# Editing a minibinder against a Bacteriovorax methyltransferase domain protein

The target is a methyltransferase domain protein from Bacteriovorax sp. DB6_IX.

Target sequence: MDQRFDIFVDSHLLHCLGSLKSVQEYLLKLKSVARPGARIIIETMVISKGLLKSDSMCRDDGYIIKDLLGVGRRIIFDGRFIENLVLKLGFRIDYLNFPVGAKFVLDGKRVESLESDPDVIQLILRIP

Starting binder sequence: MSDEEIRDLAEKILDDLLDKGLITEKYYKEKGERLANLLVIALSSDSAKERAKNFKDRVAFFYQ

All structures and binding effects described here were predicted by computation rather than measured.

Step 1. In the A60I variant, the predicted interaction with the target was essentially unchanged. The edit put a larger, branched hydrophobic side chain on the binder's strand. Neither version could be placed reliably on the target, so no contacts could be compared. The starting design remained the current lead.

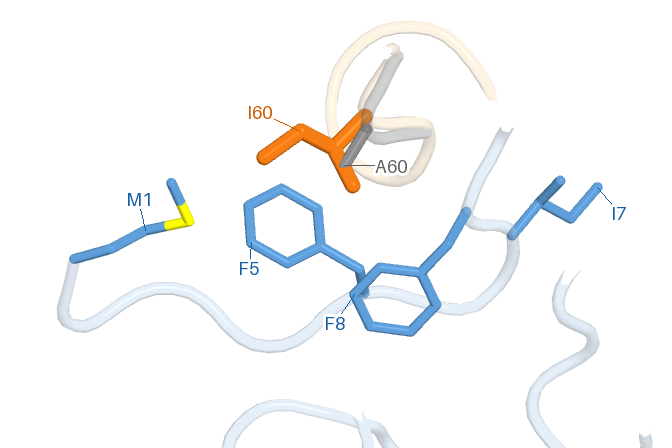
A60I near target Met1, Phe5, Ile7 and Phe8, with the old side chain gray, the new one orange and target residues blue. The close-ups each come from a single predicted structure, whose polar contacts are dashed; the text follows the consensus of the predictions, so the two can differ.

Step 2. Together, R34S, L38F, R58A and Y63M destabilized the modelled complex. They removed positive charges from the binder's second helix and a loop, added an aromatic ring to that helix and took one from the strand. With the binding mode still uncertain, no contact explained the decline, and the edits were dropped.

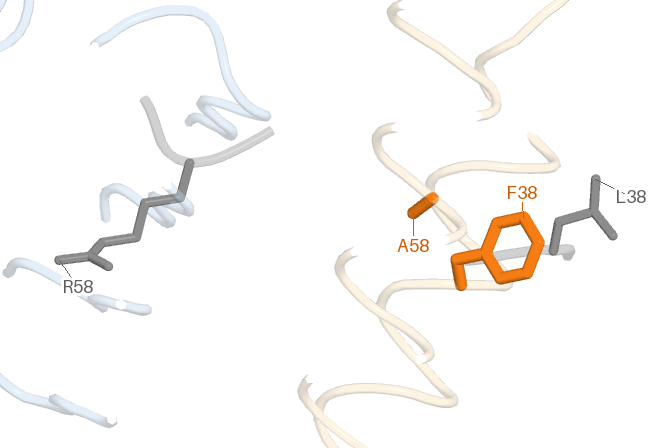
R58A and L38F, with the old binder superimposed on the new pose and no target residue near enough to draw.

Step 3. With I13K, binding was predicted to be comparable to that of the current lead. A hydrophobic residue in the binder's first helix became charged, but neither design settled convincingly on the target, so little could be learned about this position. Ile13 stayed.

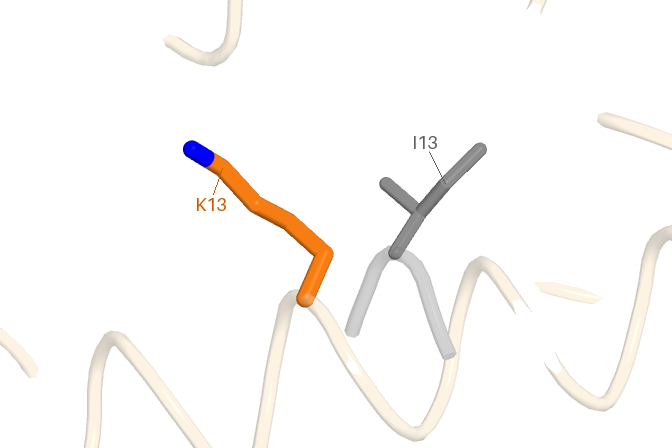
I13K, with the old binder superimposed on the new pose and no target residue near enough to draw.

Step 4. In silico, S45D, A60I and Q64N raised the expected affinity, and a well-defined interface appeared. Binder Asp45, in a loop, formed salt bridges with target Arg39 and Arg126. Binder Ile60 rested against target Phe5 and Phe8 and made backbone hydrogen bonds with target Ile7 and Val9, pairing strand with strand. Binder Asn64 continued that pairing at target Ser11 and touched target Leu13 and Cys16. A60I had not sufficed alone, so at least one other edit was probably needed, though their shares could not be separated. This variant became the current lead.

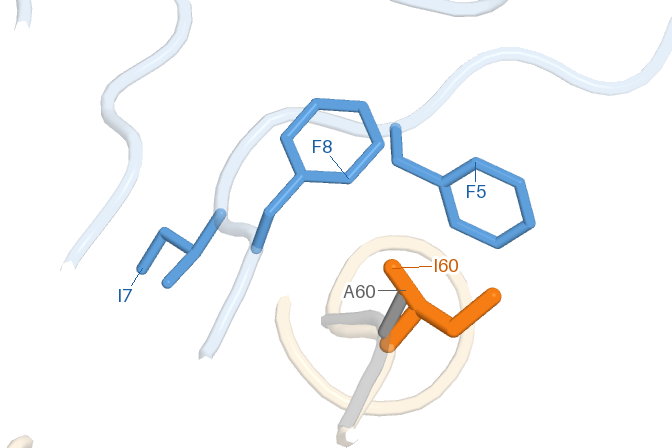
A60I beside target Phe5, Ile7 and Phe8.

Step 5. Placing I13L, L35A, D45L and D57V on the binder sent predicted binding sharply down, and the defined interface disappeared. In the current lead, binder Ile13 had only grazed target Ile7, Leu35 had covered target Val9, and Asp57 had a backbone hydrogen bond to target Gln3. Leucine at binder position 45 could not replace the salt bridges to target Arg39 and Arg126. That was a plausible cost, but any of the edits could have contributed, and none was kept.

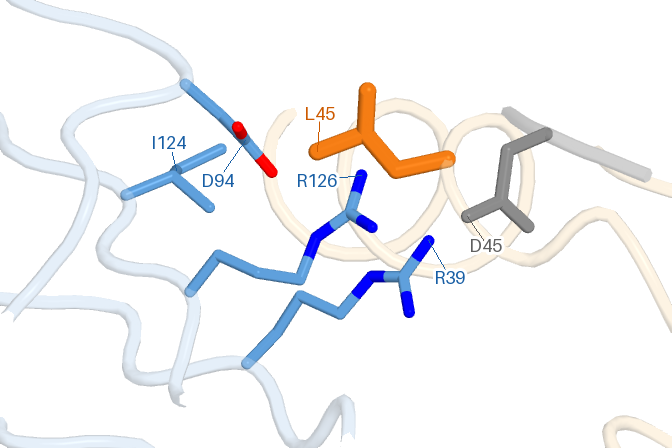
D45L, superimposed on the earlier pose, near target Arg39, Asp94, Ile124 and Arg126.

Step 6. In the K31R variant, the computed interaction with the target was preserved. Lys31, in the binder's second helix, had lain against target His12, whereas arginine only brushed it. The swap retained a long, positive side chain and offered no evident advantage, so it was not adopted.

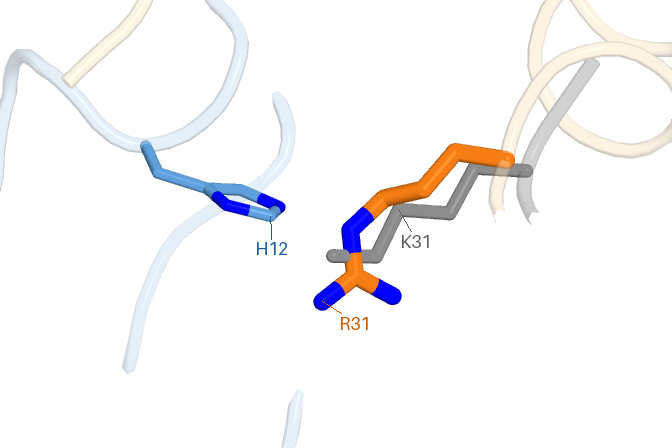
K31R beside target His12.

Step 7. The outcome of I60D was a less stable predicted complex, with no dependable binding mode. Binder Ile60 had sat against target Phe5 and Phe8 within the strand pairing. Aspartate can make the same backbone bonds in principle, but its charge is costly to bury beside aromatic rings, and it favors strands less than isoleucine does. Both effects may have mattered, and Ile60 was retained.

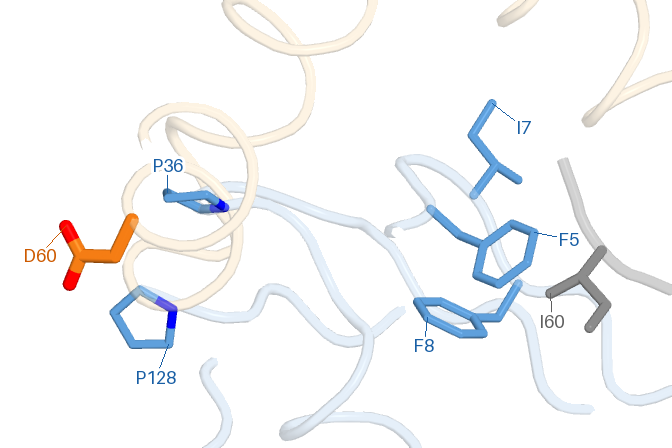
I60D, superimposed on the earlier pose, near target Phe5, Ile7 and Phe8.

Step 8. With L38K, R51A and I60A, binding was expected to be far poorer, and the binder's placement became uncertain. Binder Leu38 had nestled among target Ile41, Tyr95 and Gln122, a largely nonpolar patch ill suited to lysine. Binder Arg51, in the third helix, had formed a salt bridge with target Asp6, which alanine cannot do. Alanine at binder position 60 also offered less surface to target Phe5 and Phe8. The damage could not be assigned to one edit, and all were discarded.

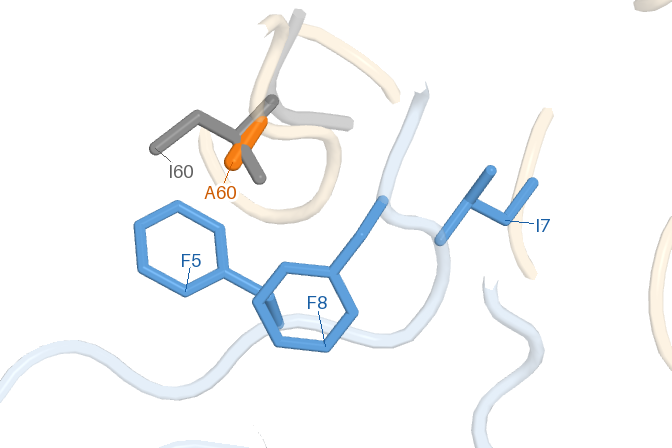
I60A beside target Phe5, Ile7 and Phe8.

Step 9. In silico, F61E greatly lowered affinity for the target. Phe61, on the binder's strand, had leaned against target Val9 and Ser11, and without it no reliable complex emerged. Replacing the ring with a carboxylate probably removed hydrophobic cover from the valine and put a charge where it was poorly accommodated. Phe61 stayed.

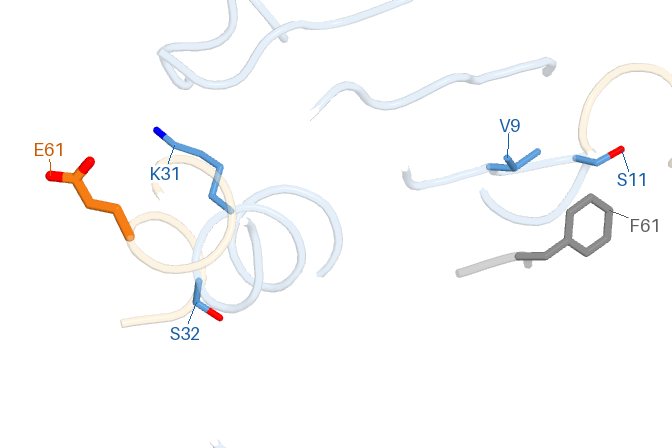
F61E, superimposed on the earlier pose, near target Val9, Ser11, Lys31 and Ser32.

Step 10. R34L on the binder brought predicted binding far below that of the current lead. Arg34 had reached from the binder's second helix to form a salt bridge with target Glu43. Leucine suits a helix but cannot pair with an acid, and the variant had no clear binding mode. This single edit suggested that the charge pair was important, and Arg34 was kept.

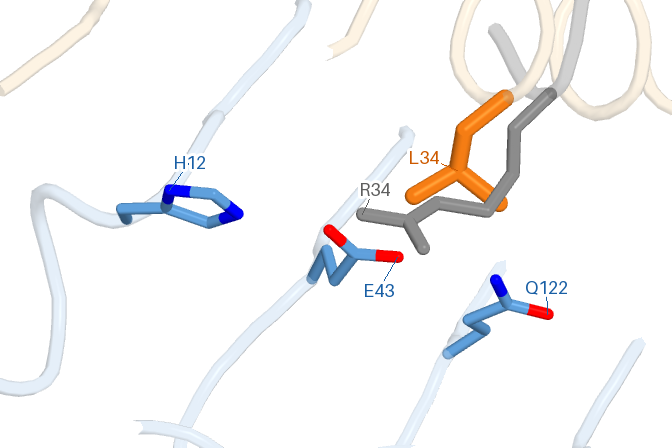
R34L near target His12, Glu43 and Gln122.

Step 11. In the variant carrying D16Y, Y27F, K31R and V59I, the modelled interaction was strengthened. Binder position 16 made no lasting target contact before or after. Binder Phe27 still touched target Ser11 but lacked the tyrosine's hydrogen bond to it, while binder Arg31 now hydrogen-bonded to target Ser11 and His12. Binder Ile59 met target Ile7, as valine had. Elsewhere, binder Phe61 lost touch with target Ser11, and binder Asn64 with target Leu13. Since K31R alone had been neutral, arginine may have taken over the hydrogen bond that tyrosine gave up, but no edit could be credited individually. The whole set passed into the current lead.

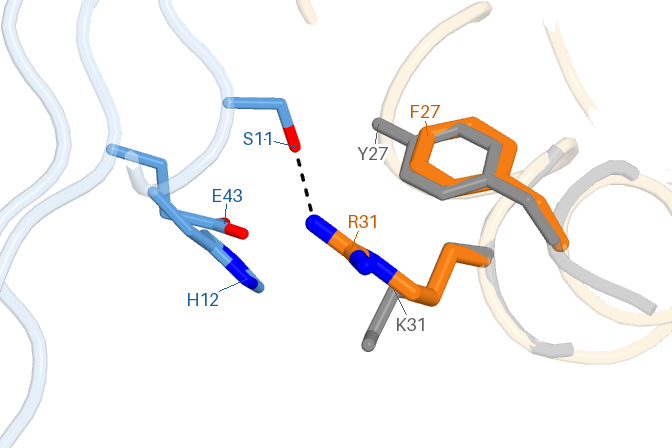
K31R and Y27F near target Ser11, His12 and Glu43.

Step 12. The outcome of R51K was a large predicted stabilization of the complex. Like the arginine before it, binder Lys51 lay against target Asp6 and Gly37, formed a salt bridge with Asp6 and hydrogen-bonded to the backbone of target Pro36. Its unfavorable positive neighbor changed from target Arg39 to target Arg35. The smaller amine may have fitted this arginine-flanked spot better, but such similar contacts did not explain the size of the gain. The variant became the current lead.

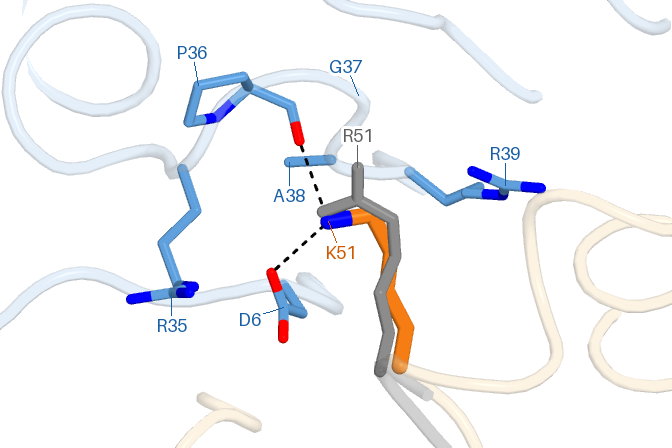
R51K among target Asp6, Arg35, Pro36, Gly37 and Arg39.

Step 13. With R31Q, K51H and F55I, predicted binding was much poorer and the interface could no longer be defined. Glutamine removed the charge and some of the reach of binder Arg31, which had bonded to target Ser11 and His12. Histidine, shorter and mostly neutral, was an unlikely substitute for binder Lys51 opposite target Asp6. Binder Phe55 had made only glancing contact with target Ile7, though it might have supported the binder's own fold. These effects were not separable, and the edits were dropped.

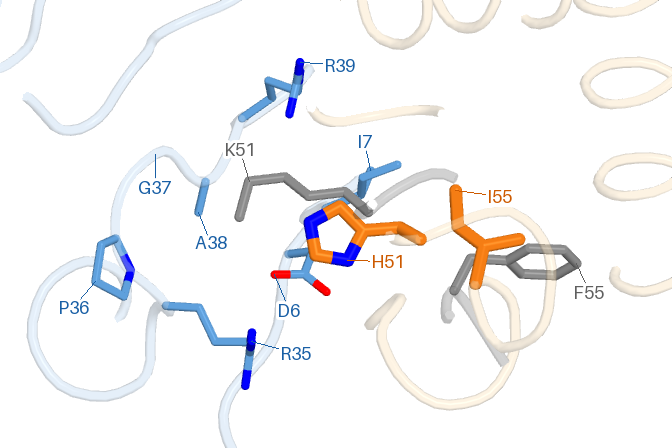
K51H and F55I near target Asp6, Ile7, Arg35, Pro36 and Gly37.

Step 14. In silico, F27Y, I41L and R58Q reduced affinity steeply, leaving no trustworthy placement. F27Y restored a hydroxyl beside target Ser11, where an earlier lead had tolerated it. I41L reshaped a side chain in the binder's second helix that had fitted against target Tyr95 and Ile124. R58Q removed the charge behind a salt bridge from a binder loop to target Asp6. The culprit remained unresolved, and the current lead stood.

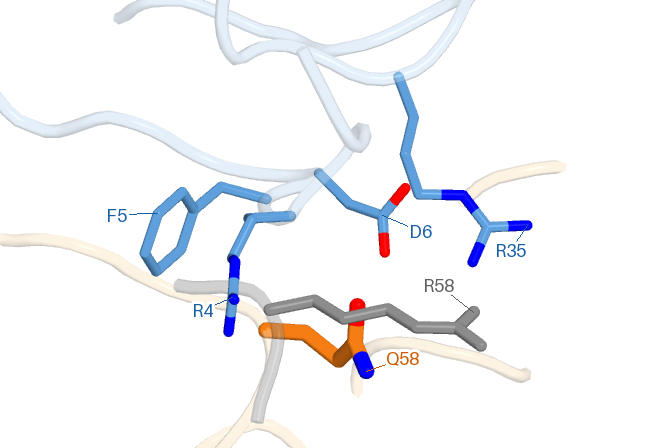
R58Q near target Arg4, Phe5, Asp6 and Arg35.

Step 15. Introducing R31A, L35A, L38I and F62Y into the binder drove computed binding far down, with no settled complex. The alanines removed the side chains that had hydrogen-bonded to target Ser11 and His12 and covered target Val9. L38I moved a branch point beside target Ile41 and Tyr95. Binder Phe62 had paired through its backbone with target Val9 and Ser11 while its ring met target Leu13 and Leu30, greasy neighbors that might disfavor a hydroxyl. No edit was isolated, and none was carried forward.

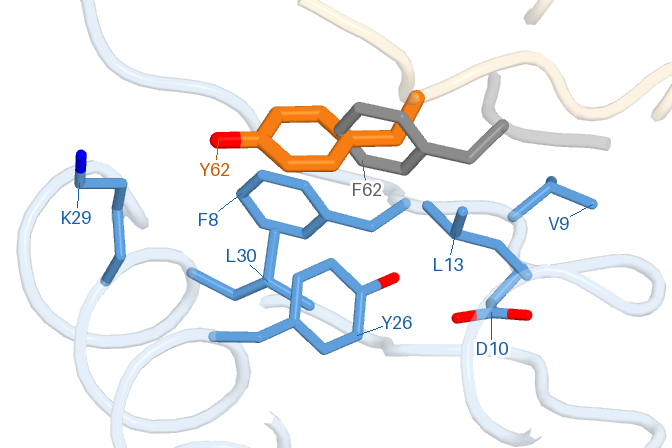
F62Y near target Val9, Leu13, Tyr26 and Leu30.

Step 16. In the D57A variant, the predicted interaction was severely weakened and the binding mode became uncertain. Binder Asp57 had engaged target Gln3 only through a backbone hydrogen bond, which hardly explained so large a loss. Aspartate often stabilizes turns, so it may have shaped the loop leading into the binder's strand. That reading also fitted step 5, which included D57V. Asp57 was retained.

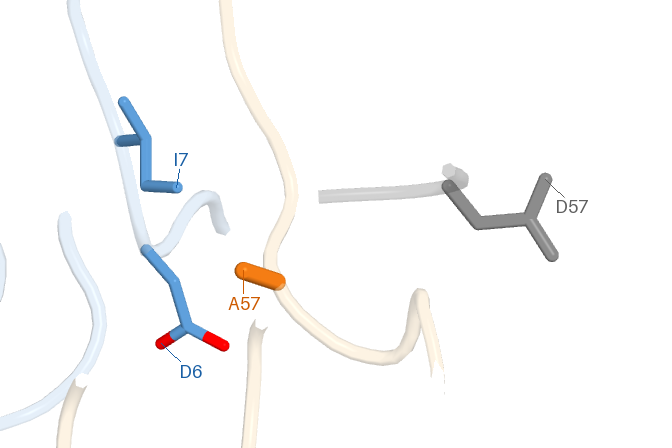
D57A, superimposed on the earlier pose, near target Asp6 and Ile7.

Step 17. Together, R34W, L38W, I59M and I60F strongly destabilized the modelled complex, which lost its defined arrangement. R34W removed the salt bridge to target Glu43, as R34L had, and L38W brought a bulky ring to the patch around target Ile41 and Tyr95. The other edits replaced strand-favoring binder isoleucines that had touched target Ile7, Phe5 and Phe8. Crowding may have compounded the lost charge pair, but the causes could not be separated. The set was rejected.

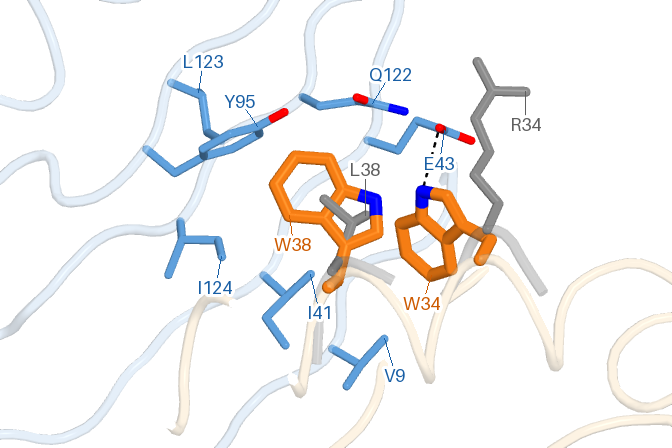
L38W and R34W near target Val9, Ile41, Glu43, Tyr95 and Gln122.

Step 18. With R58M, binding was predicted to be far poorer, although the binder still had a defined position. Binder Met58 kept the backbone hydrogen bonds to target Asp6 and Ile7, but lost arginine's salt bridge to Asp6 and its packing against Asp6 and target Arg35. Binder Arg31 also lost its hydrogen bonds to target Ser11, and binder Lys51 its bond to target Pro36. The arginine's contacts apparently outweighed any repulsion from target Arg35 and helped seat the wider interface. Arg58 stayed.

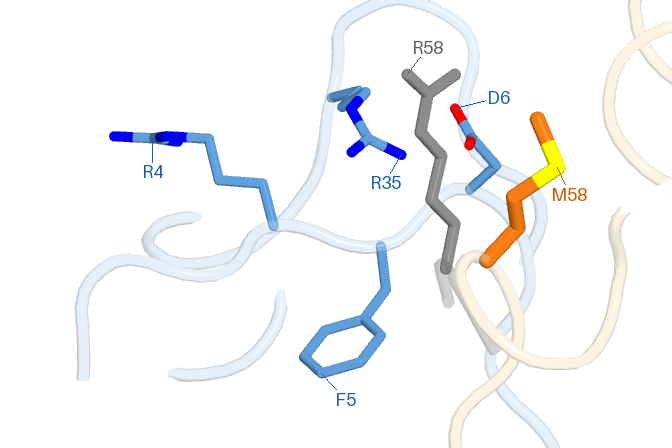
R58M near target Arg4, Phe5, Asp6 and Arg35.

Step 19. In silico, L35I raised the expected affinity. Both leucine and isoleucine at this position in the binder's second helix touched target Val9, and the new contacts arose elsewhere: binder Leu38 with target Glu43, binder Leu43 with target Ile7, and binder Asn64 once more with target Leu13. The altered branching may have let the helix settle more closely against the target. The edit was kept.

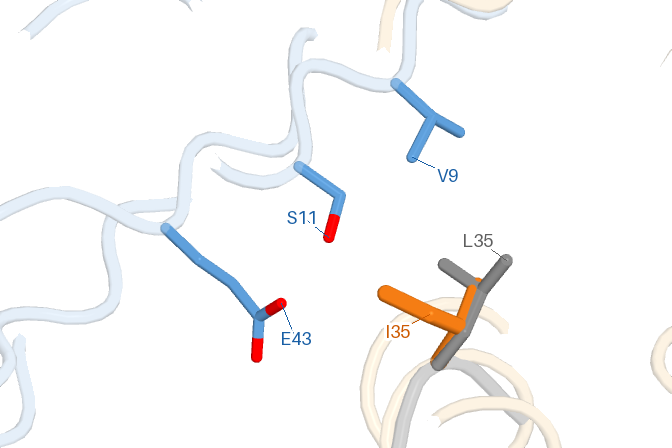
L35I near target Val9, Ser11 and Glu43.

The design from step 19 was the best overall, with a confidently modelled interface and far better predicted binding than the start. It carried D16Y, Y27F, K31R, L35I, S45D, R51K, V59I, A60I and Q64N.

Final binder sequence: MSDEEIRDLAEKILDYLLDKGLITEKFYKERGERIANLLVIALSDDSAKEKAKNFKDRIIFFYN

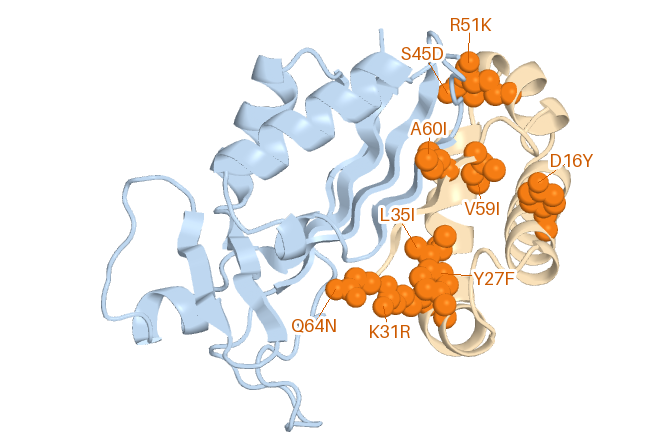
The whole final complex, with the target pale blue, the binder pale orange and side chains that differ from the start as orange spheres.

The predictions favored a binder that paired its backbone with the target from Asp6 to Ser11 and covered the surrounding surface with hydrophobic side chains. On the binder's strand, that meant Ile60 against target Phe5 and Phe8, Phe61 against target Val9, and Phe62 against target Leu13 and Leu30. On its second helix, Ile35 was preferred to leucine over target Val9, while Leu38 and Ile41 covered the patch around target Tyr95.

Around this core, the predictions favored complementary charges: binder Arg34 for target Glu43, binder Arg58 and Lys51 for target Asp6, and binder Asp45 for target Arg39 and Arg126. Lysine was strongly preferred to arginine at binder position 51, and binder Asp57 mattered more than its contacts suggested. Support for binder Leu38, Ile41, Asp45 and Phe62, and for Arg31 at target Ser11 and His12, was less direct, resting on modelled contacts and grouped edits. The clearest changes to avoid were acids at binder positions 60 and 61, nonpolar replacements for binder Arg34 or Arg58, and alanine in place of binder Asp57.